Researcher: What does the starting design look like, and how does it sit on its target, a DUF2771 domain-containing protein from Streptomycetaceae?

Target sequence: MKTRRPAALAGAAVLGALALTGCNIDKPTPIVTMVSGTTSVHTEAECYKDDGTIDEKKVDGCLNKTDGVTKLSVSEGGGFSIGVDKELADDGWVLLVDGKPQTQSPIKTTYYSGLRLSYGTPEKESEPLLVQVVQPDGKQGYRGIWSFKVAKK

Starting minibinder: GLSEEFRDAVEELRREHPDLDYRMFEDFKDDLEEKYEEYRKDPSPENRRALLEDIREDIRHFQAMIRDRPEYSGEGKERLLRFLEDLLREVERQ

A model of the two together, with the target as the first chain:
Amino acid sequence: MKTRRPAALAGAAVLGALALTGCNIDKPTPIVTMVSGTTSVHTEAECYKDDGTIDEKKVDGCLNKTDGVTKLSVSEGGGFSIGVDKELADDGWVLLVDGKPQTQSPIKTTYYSGLRLSYGTPEKESEPLLVQVVQPDGKQGYRGIWSFKVAKK
Amino acid sequence: GLSEEFRDAVEELRREHPDLDYRMFEDFKDDLEEKYEEYRKDPSPENRRALLEDIREDIRHFQAMIRDRPEYSGEGKERLLRFLEDLLREVERQ
């Protein structure tokens, strides 16, 4: 009894470990790419709904999350650019820097360039800016939120 | 020229992957053309240097977008990335 049961348990543990290592992303979110000079980074959404609107109760958490977000370093006086998937361009996307929209209307292209770091005071130049891409859903909702930290080198 | 060579590479990719989205390829082409047309209005040495830097940045960004997106795959992707790298090196020599 003892010897036969331990072998079966060991086999199950191995199969479980293999199953975990074999996991794939079945429905990745759209990707946002950022580039500055020769440096590029990309991310999937912090929050995203592939069919519907992000729960309104969760939106503030999505917009305010700063730990673990992808970072981009930008040279002093340099710029960066943002590329998005077709889905975002079709819906029109909004660029936020520290929560403030950067254009008067949503952007309808897959590529937007000429962005520069802008700090409110010299003291804040040592802090990363929270740069976000927002995909609206209808008049009042959000379908996706992508977040980066962008900092001066 | 370079526009024809880019178009031919994209057409090959379209034949291999007709169901992929090609909006970002059109936006890349349009952005390059716009920058070149702005330069033609005032072709000073300073403006030429600025144009070349802008083109280099656009090419690098487009390479990154292609690399970041796994749906672009196969020999068409590799040919296009090689073309873009050759173009980048040619622009750097200017």

Modeller: The structures here are model-generated and the binding effects are predicted from them, so nothing is measured. The binder presents its second and third helices. On the second, R23 forms a salt bridge with target D90, while M24 and D27 meet target T110. On the third, D58 hydrogen-bonds to target Y111, and H61 and M65 lie against the target's strands. Just beyond, R69 pairs with target D85. Each trial is compared with the reference, the best design so far.

Researcher: What happens with D58A+R69N?

Modeller: The pair is computed to be strongly unfavorable. No reliable pose emerges. Alanine cannot keep D58's hydrogen bond to target Y111, and asparagine lacks the charge and reach that R69 offers target D85. Either loss could matter.

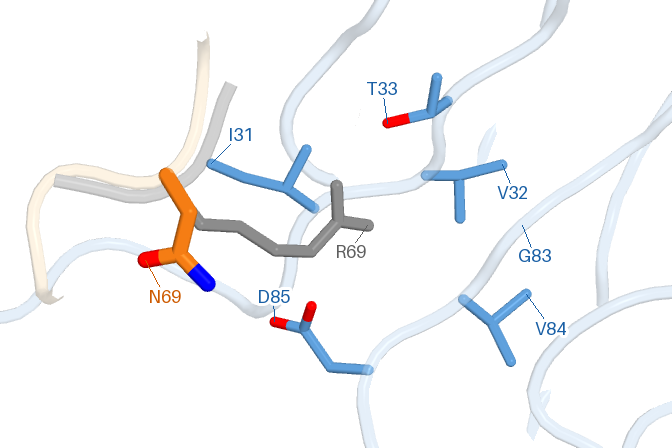
R69N overlaid on the earlier pose near target I31, T33 and D85, with the old side chain gray, the new one orange and target residues blue. Throughout, dashed lines are the polar contacts of just the one model drawn; the text follows the consensus of the predictions, so the two can differ.

Researcher: And D21L+M65R?

Modeller: This is also computed to be highly unfavorable, with the binder's placement uncertain. Loop residue D21 touches target K86 in the reference, and M65 rests on target T33 and G83. Putting a charge into that packing site is plausibly costly, though the leucine may contribute.

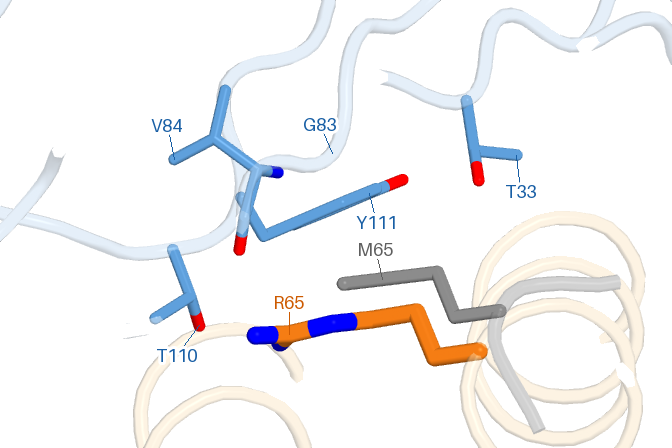
M65R overlaid on the earlier pose near target T33, G83 and Y111.

Researcher: How does D58N+Q94L fare?

Modeller: It is computed to be favorable and becomes the reference. N58 keeps the packing and hydrogen bond with target Y111 and adds a bond through its backbone. The pose shifts, bringing binder M24 onto target G83 and Y111. Position 94 has no stable target contact either way, so I suspect the neutral amide at 58, although it isn't tested alone.

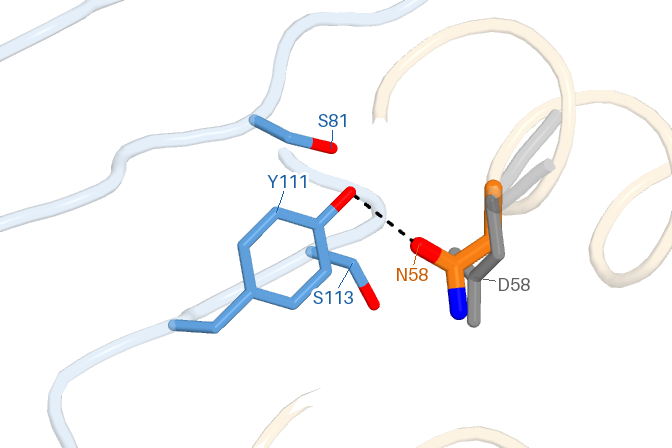
D58N beside target S81, Y111 and S113, with the old binder overlaid on the new pose.

Researcher: What about R23P+M65F?

Modeller: The computed effect is very unfavorable. P23 touches target K86 but gives up the D90 salt bridge and T110 packing, and proline can strain a helix. F65 keeps target T33 and V35 while losing G83 and Y111, perhaps because a rigid ring cannot follow the surface as methionine does.

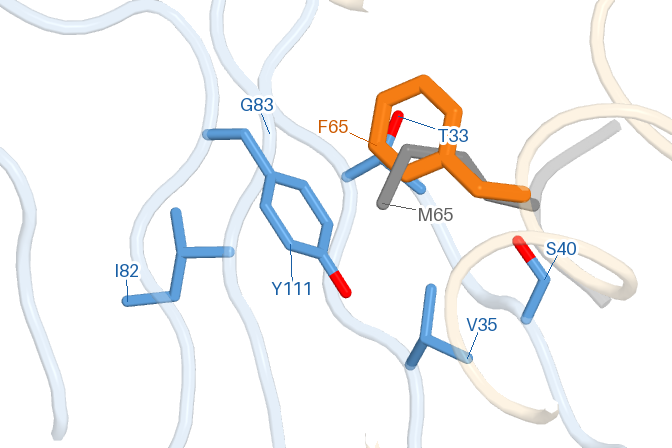
M65F among target T33, V35, G83 and Y111.

Researcher: What does D21S+K35E do?

Modeller: It is computed to be unfavorable. S21 still touches target K86, but E35, on the second helix, loses the lysine's hydrogen bond to target S113. The pose moves, and binder M24 comes off target G83 and Y111. The lost bond and the shift may explain the setback.

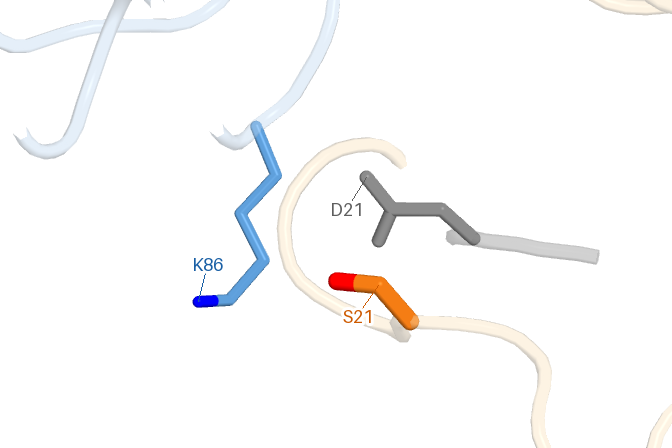
D21S next to target K86.

Researcher: And R23E+A64S?

Modeller: Together they are computed to be unfavorable. E23 finds a salt bridge with target K86 but puts a negative charge beside target D90, the arginine's former partner. On the third helix, S64 stays against target T38 and adds a hydrogen bond to the G37 backbone. Repulsion from D90 may outweigh those gains.

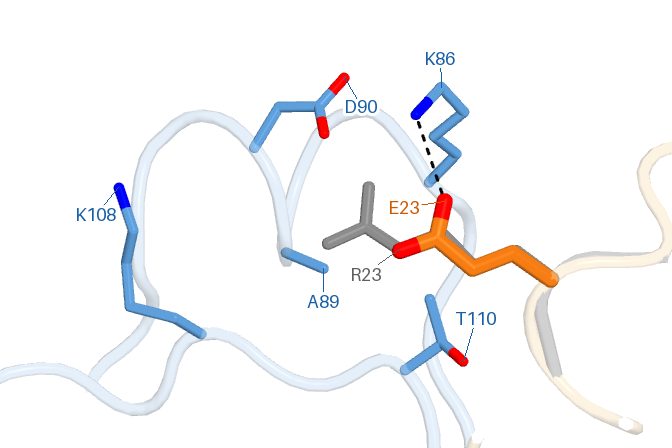
R23E near target K86, D90 and T110.

Researcher: What comes of M24S+M65S?

Modeller: A strongly unfavorable result is computed, without a dependable pose. In the reference, both methionines lie on target G83 and Y111, with M24 also reaching T110 and M65 reaching T33 and V35. Small, polar serines probably leave that surface uncovered.

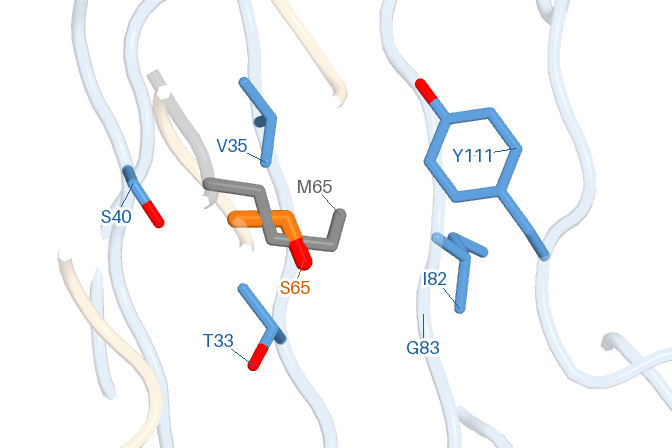
M65S near target T33, V35, G83 and Y111.

Researcher: How about D21V+F28E?

Modeller: That is computed to be very unfavorable, and the binding position is unresolved. F28, on the second helix, normally packs against target Y111, so glutamate replaces an aromatic contact with a charge. Valine also removes the acid beside target K86, and the effects can't be separated.

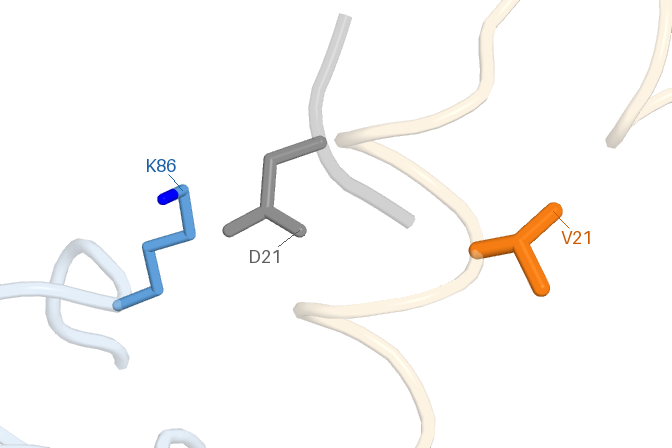
D21V overlaid on the earlier pose beside target K86.

Researcher: What is the outcome for M24Y+E57D?

Modeller: It is computed to be heavily unfavorable. Y24 holds only target T110, losing G83 and Y111. On the third helix, E57 forms a salt bridge with target R116 and hydrogen-bonds to the G79 backbone, whereas D57 makes no lasting contact. Aspartate has the same charge but seems too short.

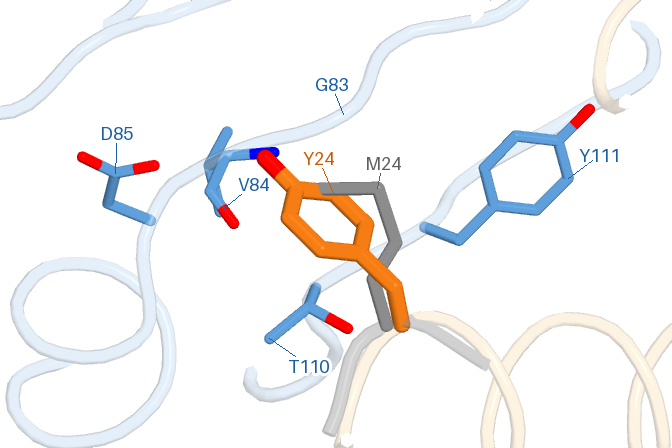
M24Y near target G83, T110 and Y111.

Researcher: And E57D+M65F?

Modeller: In this pairing, too, they are computed to be strongly unfavorable. D57 only grazes target R116, F65 retains just target T33, and binder N58 stops packing on target Y111. Both mutations shed contacts as they did with other partners, suggesting that length and shape matter even when charge or hydrophobicity is preserved.

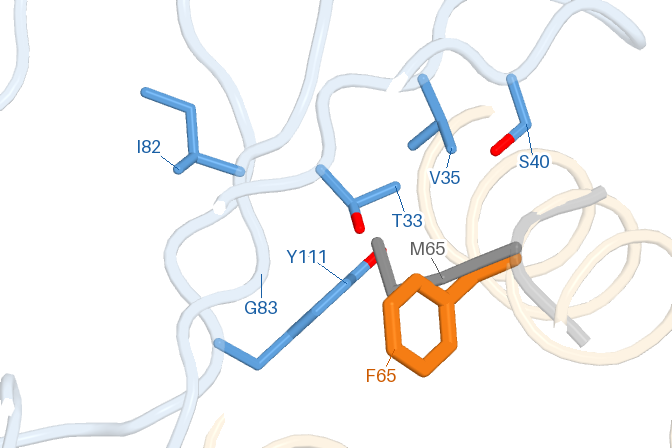
M65F near target T33, V35, G83 and Y111.

Researcher: What about D68V+R69Q?

Modeller: The change is computed to be about neutral, so the reference stays. V68, at the end of the third helix, still packs on target S40 but loses the hydrogen bonds to S40 and H42. Q69 gives up the target D85 salt bridge, while binder A64 gains contact with target V35. These polar links appear replaceable.

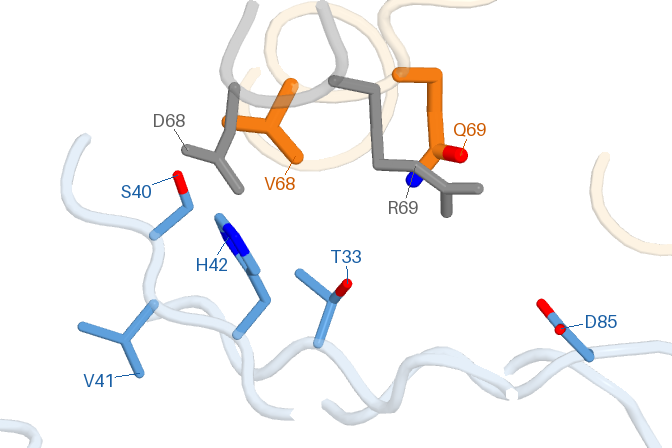
D68V+R69Q near target T33, S40, H42 and D85.

Researcher: How does R23N+N58W do?

Modeller: It is computed to be highly unfavorable, and no pose can be trusted. N23 cannot form a salt bridge with target D90. Tryptophan is much bulkier than the asparagine that hydrogen-bonds to target Y111 and may crowd that site.

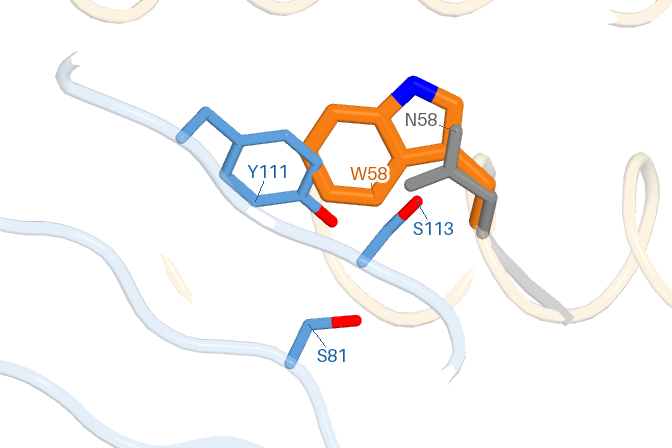
N58W overlaid on the earlier pose near target S81, Y111 and S113.

Researcher: And M24N+D68N?

Modeller: The computed outcome is again very unfavorable, with no settled pose. Asparagine at 24 offers a short polar group where methionine covers target G83, T110 and Y111. Since D68's hydrogen bonds are lost in D68V+R69Q at little predicted cost, position 24 is the likelier cause.

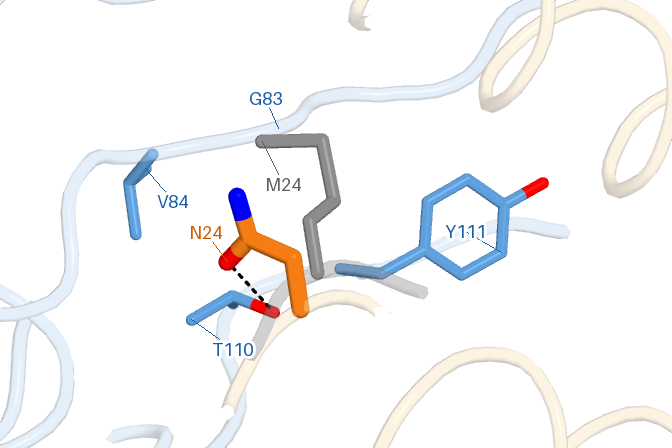
M24N near target G83, T110 and Y111.

Researcher: What happens with D21S+D31T?

Modeller: This pair is computed to be favorable, and both mutations enter the reference. On the second helix, T31 trades the aspartate's hydrogen bond to target S113 for packing on Y111. Binder N58 now bonds to S113, while binder K35 lets go of it. S21 has no persistent contact here. Threonine's methyl group plausibly suits the tyrosine ring, though serine's share is unknown.

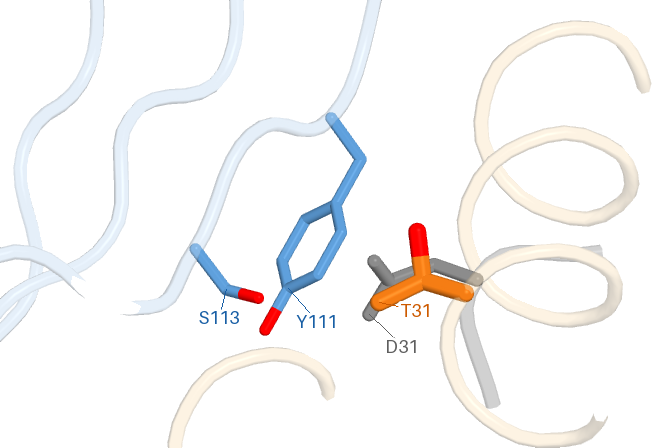
D31T beside target Y111 and S113.

Researcher: What about R23Y+R60F?

Modeller: They are computed to be strongly unfavorable. Y23 packs on target K86 and T110 but loses the D90 salt bridge and a hydrogen bond to the K108 backbone. R60, on the third helix, only brushes target G37, whereas F60 packs on V35 and T38. The pose shifts and binder M24 leaves target G83 and T110, so the new packing apparently fails to compensate.

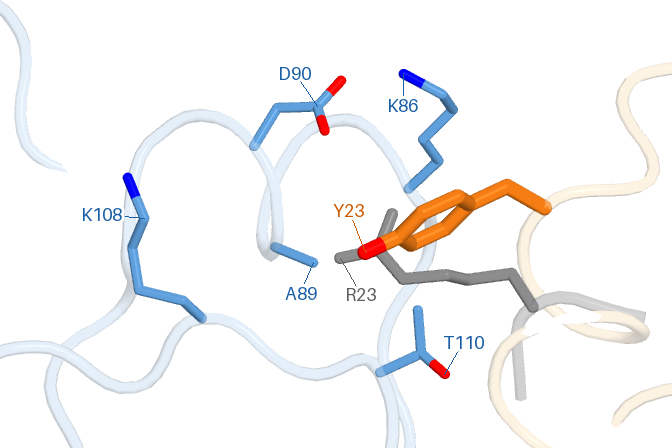
R23Y near target K86, D90, K108 and T110.

Researcher: How does N58E+H61N turn out?

Modeller: It is computed to be very unfavorable. E58 still hydrogen-bonds to target Y111 and S113. N61 keeps histidine's bonds to target G37 and S81, but its packing shrinks to V35, losing S36, G37, F80 and S81. The histidine ring's coverage probably matters, and restoring a negative charge at 58 may also hurt.

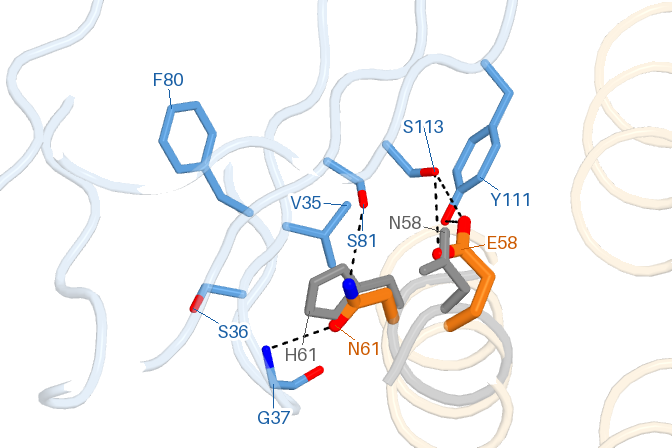
N58E+H61N near target V35, G37, S81, Y111 and S113.

Researcher: And D8E+L80F?

Modeller: That combination is computed to be favorable and is carried forward as the reference. These binder positions lie in the first and fourth helices, and neither has a steady target contact before or after. Elsewhere, binder S21 meets target K86, R23's backbone bonds to target T110, and M24 reaches target V84. Any effect seems indirect, and the contacts don't reveal its cause.

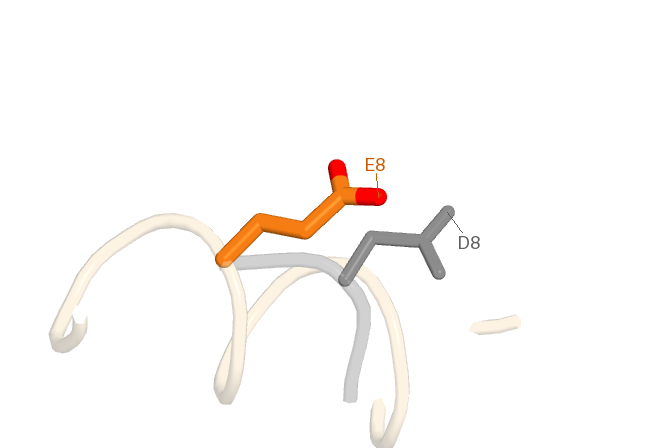
D8E, with the old binder overlaid on the new pose and no target residue close enough to draw.

Researcher: What does F28I+E57K do?

Modeller: Its effect is computed to be strongly unfavorable. I28 loses the contact with target Y111, and K57 loses both G79 and R116 on the target as the pose shifts. Isoleucine may lack the ring's reach, and lysine would be expected to repel R116.

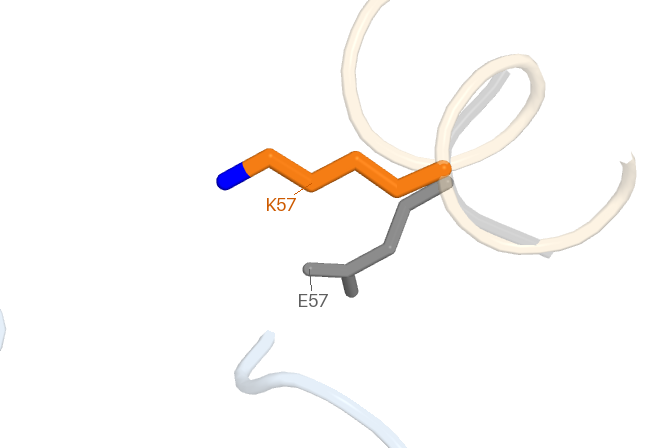
E57K, with the old binder overlaid on the new pose and no target residue close enough to draw.

Researcher: Which design is best overall?

Modeller: The one carrying D8E+D21S+D31T+N58 in place of D58, together with L80F+Q94L. It is computed to be far more favorable than the start, with a confidently predicted interface.

Final sequence: GLSEEFREAVEELRREHPDLSYRMFEDFKDTLEEKYEEYRKDPSPENRRALLEDIRENIRHFQAMIRDRPEYSGEGKERFLRFLEDLLREVERL

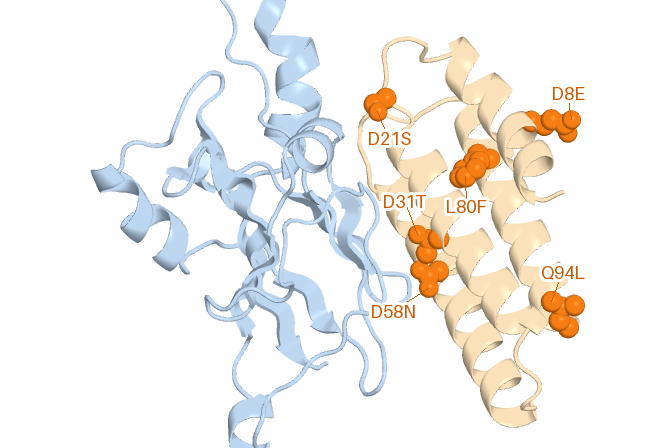
The whole final complex, with the target pale blue, the binder pale orange and side chains that differ from the start as orange spheres.

Researcher: So what does this target want from a binder?

Modeller: The predictions favor close packing around target Y111 and the neighboring strands, though paired mutations make each position's role an inference. On the binder, that means flexible methionines at 24 and 65, phenylalanine at 28, threonine at 31, a compact neutral amide at 58, and histidine at 61 to cover target V35 and S81.

They also favor long charged side chains on the flanks: R23 for target D90 and E57 for target R116. The polar contacts of binder positions 68 and 69 look more negotiable. What to avoid is swapping the methionines for polar or aromatic residues, removing the rings at 28 or 61, putting a bulky residue at 58, replacing R23, or shortening or reversing the charged side chain at 57.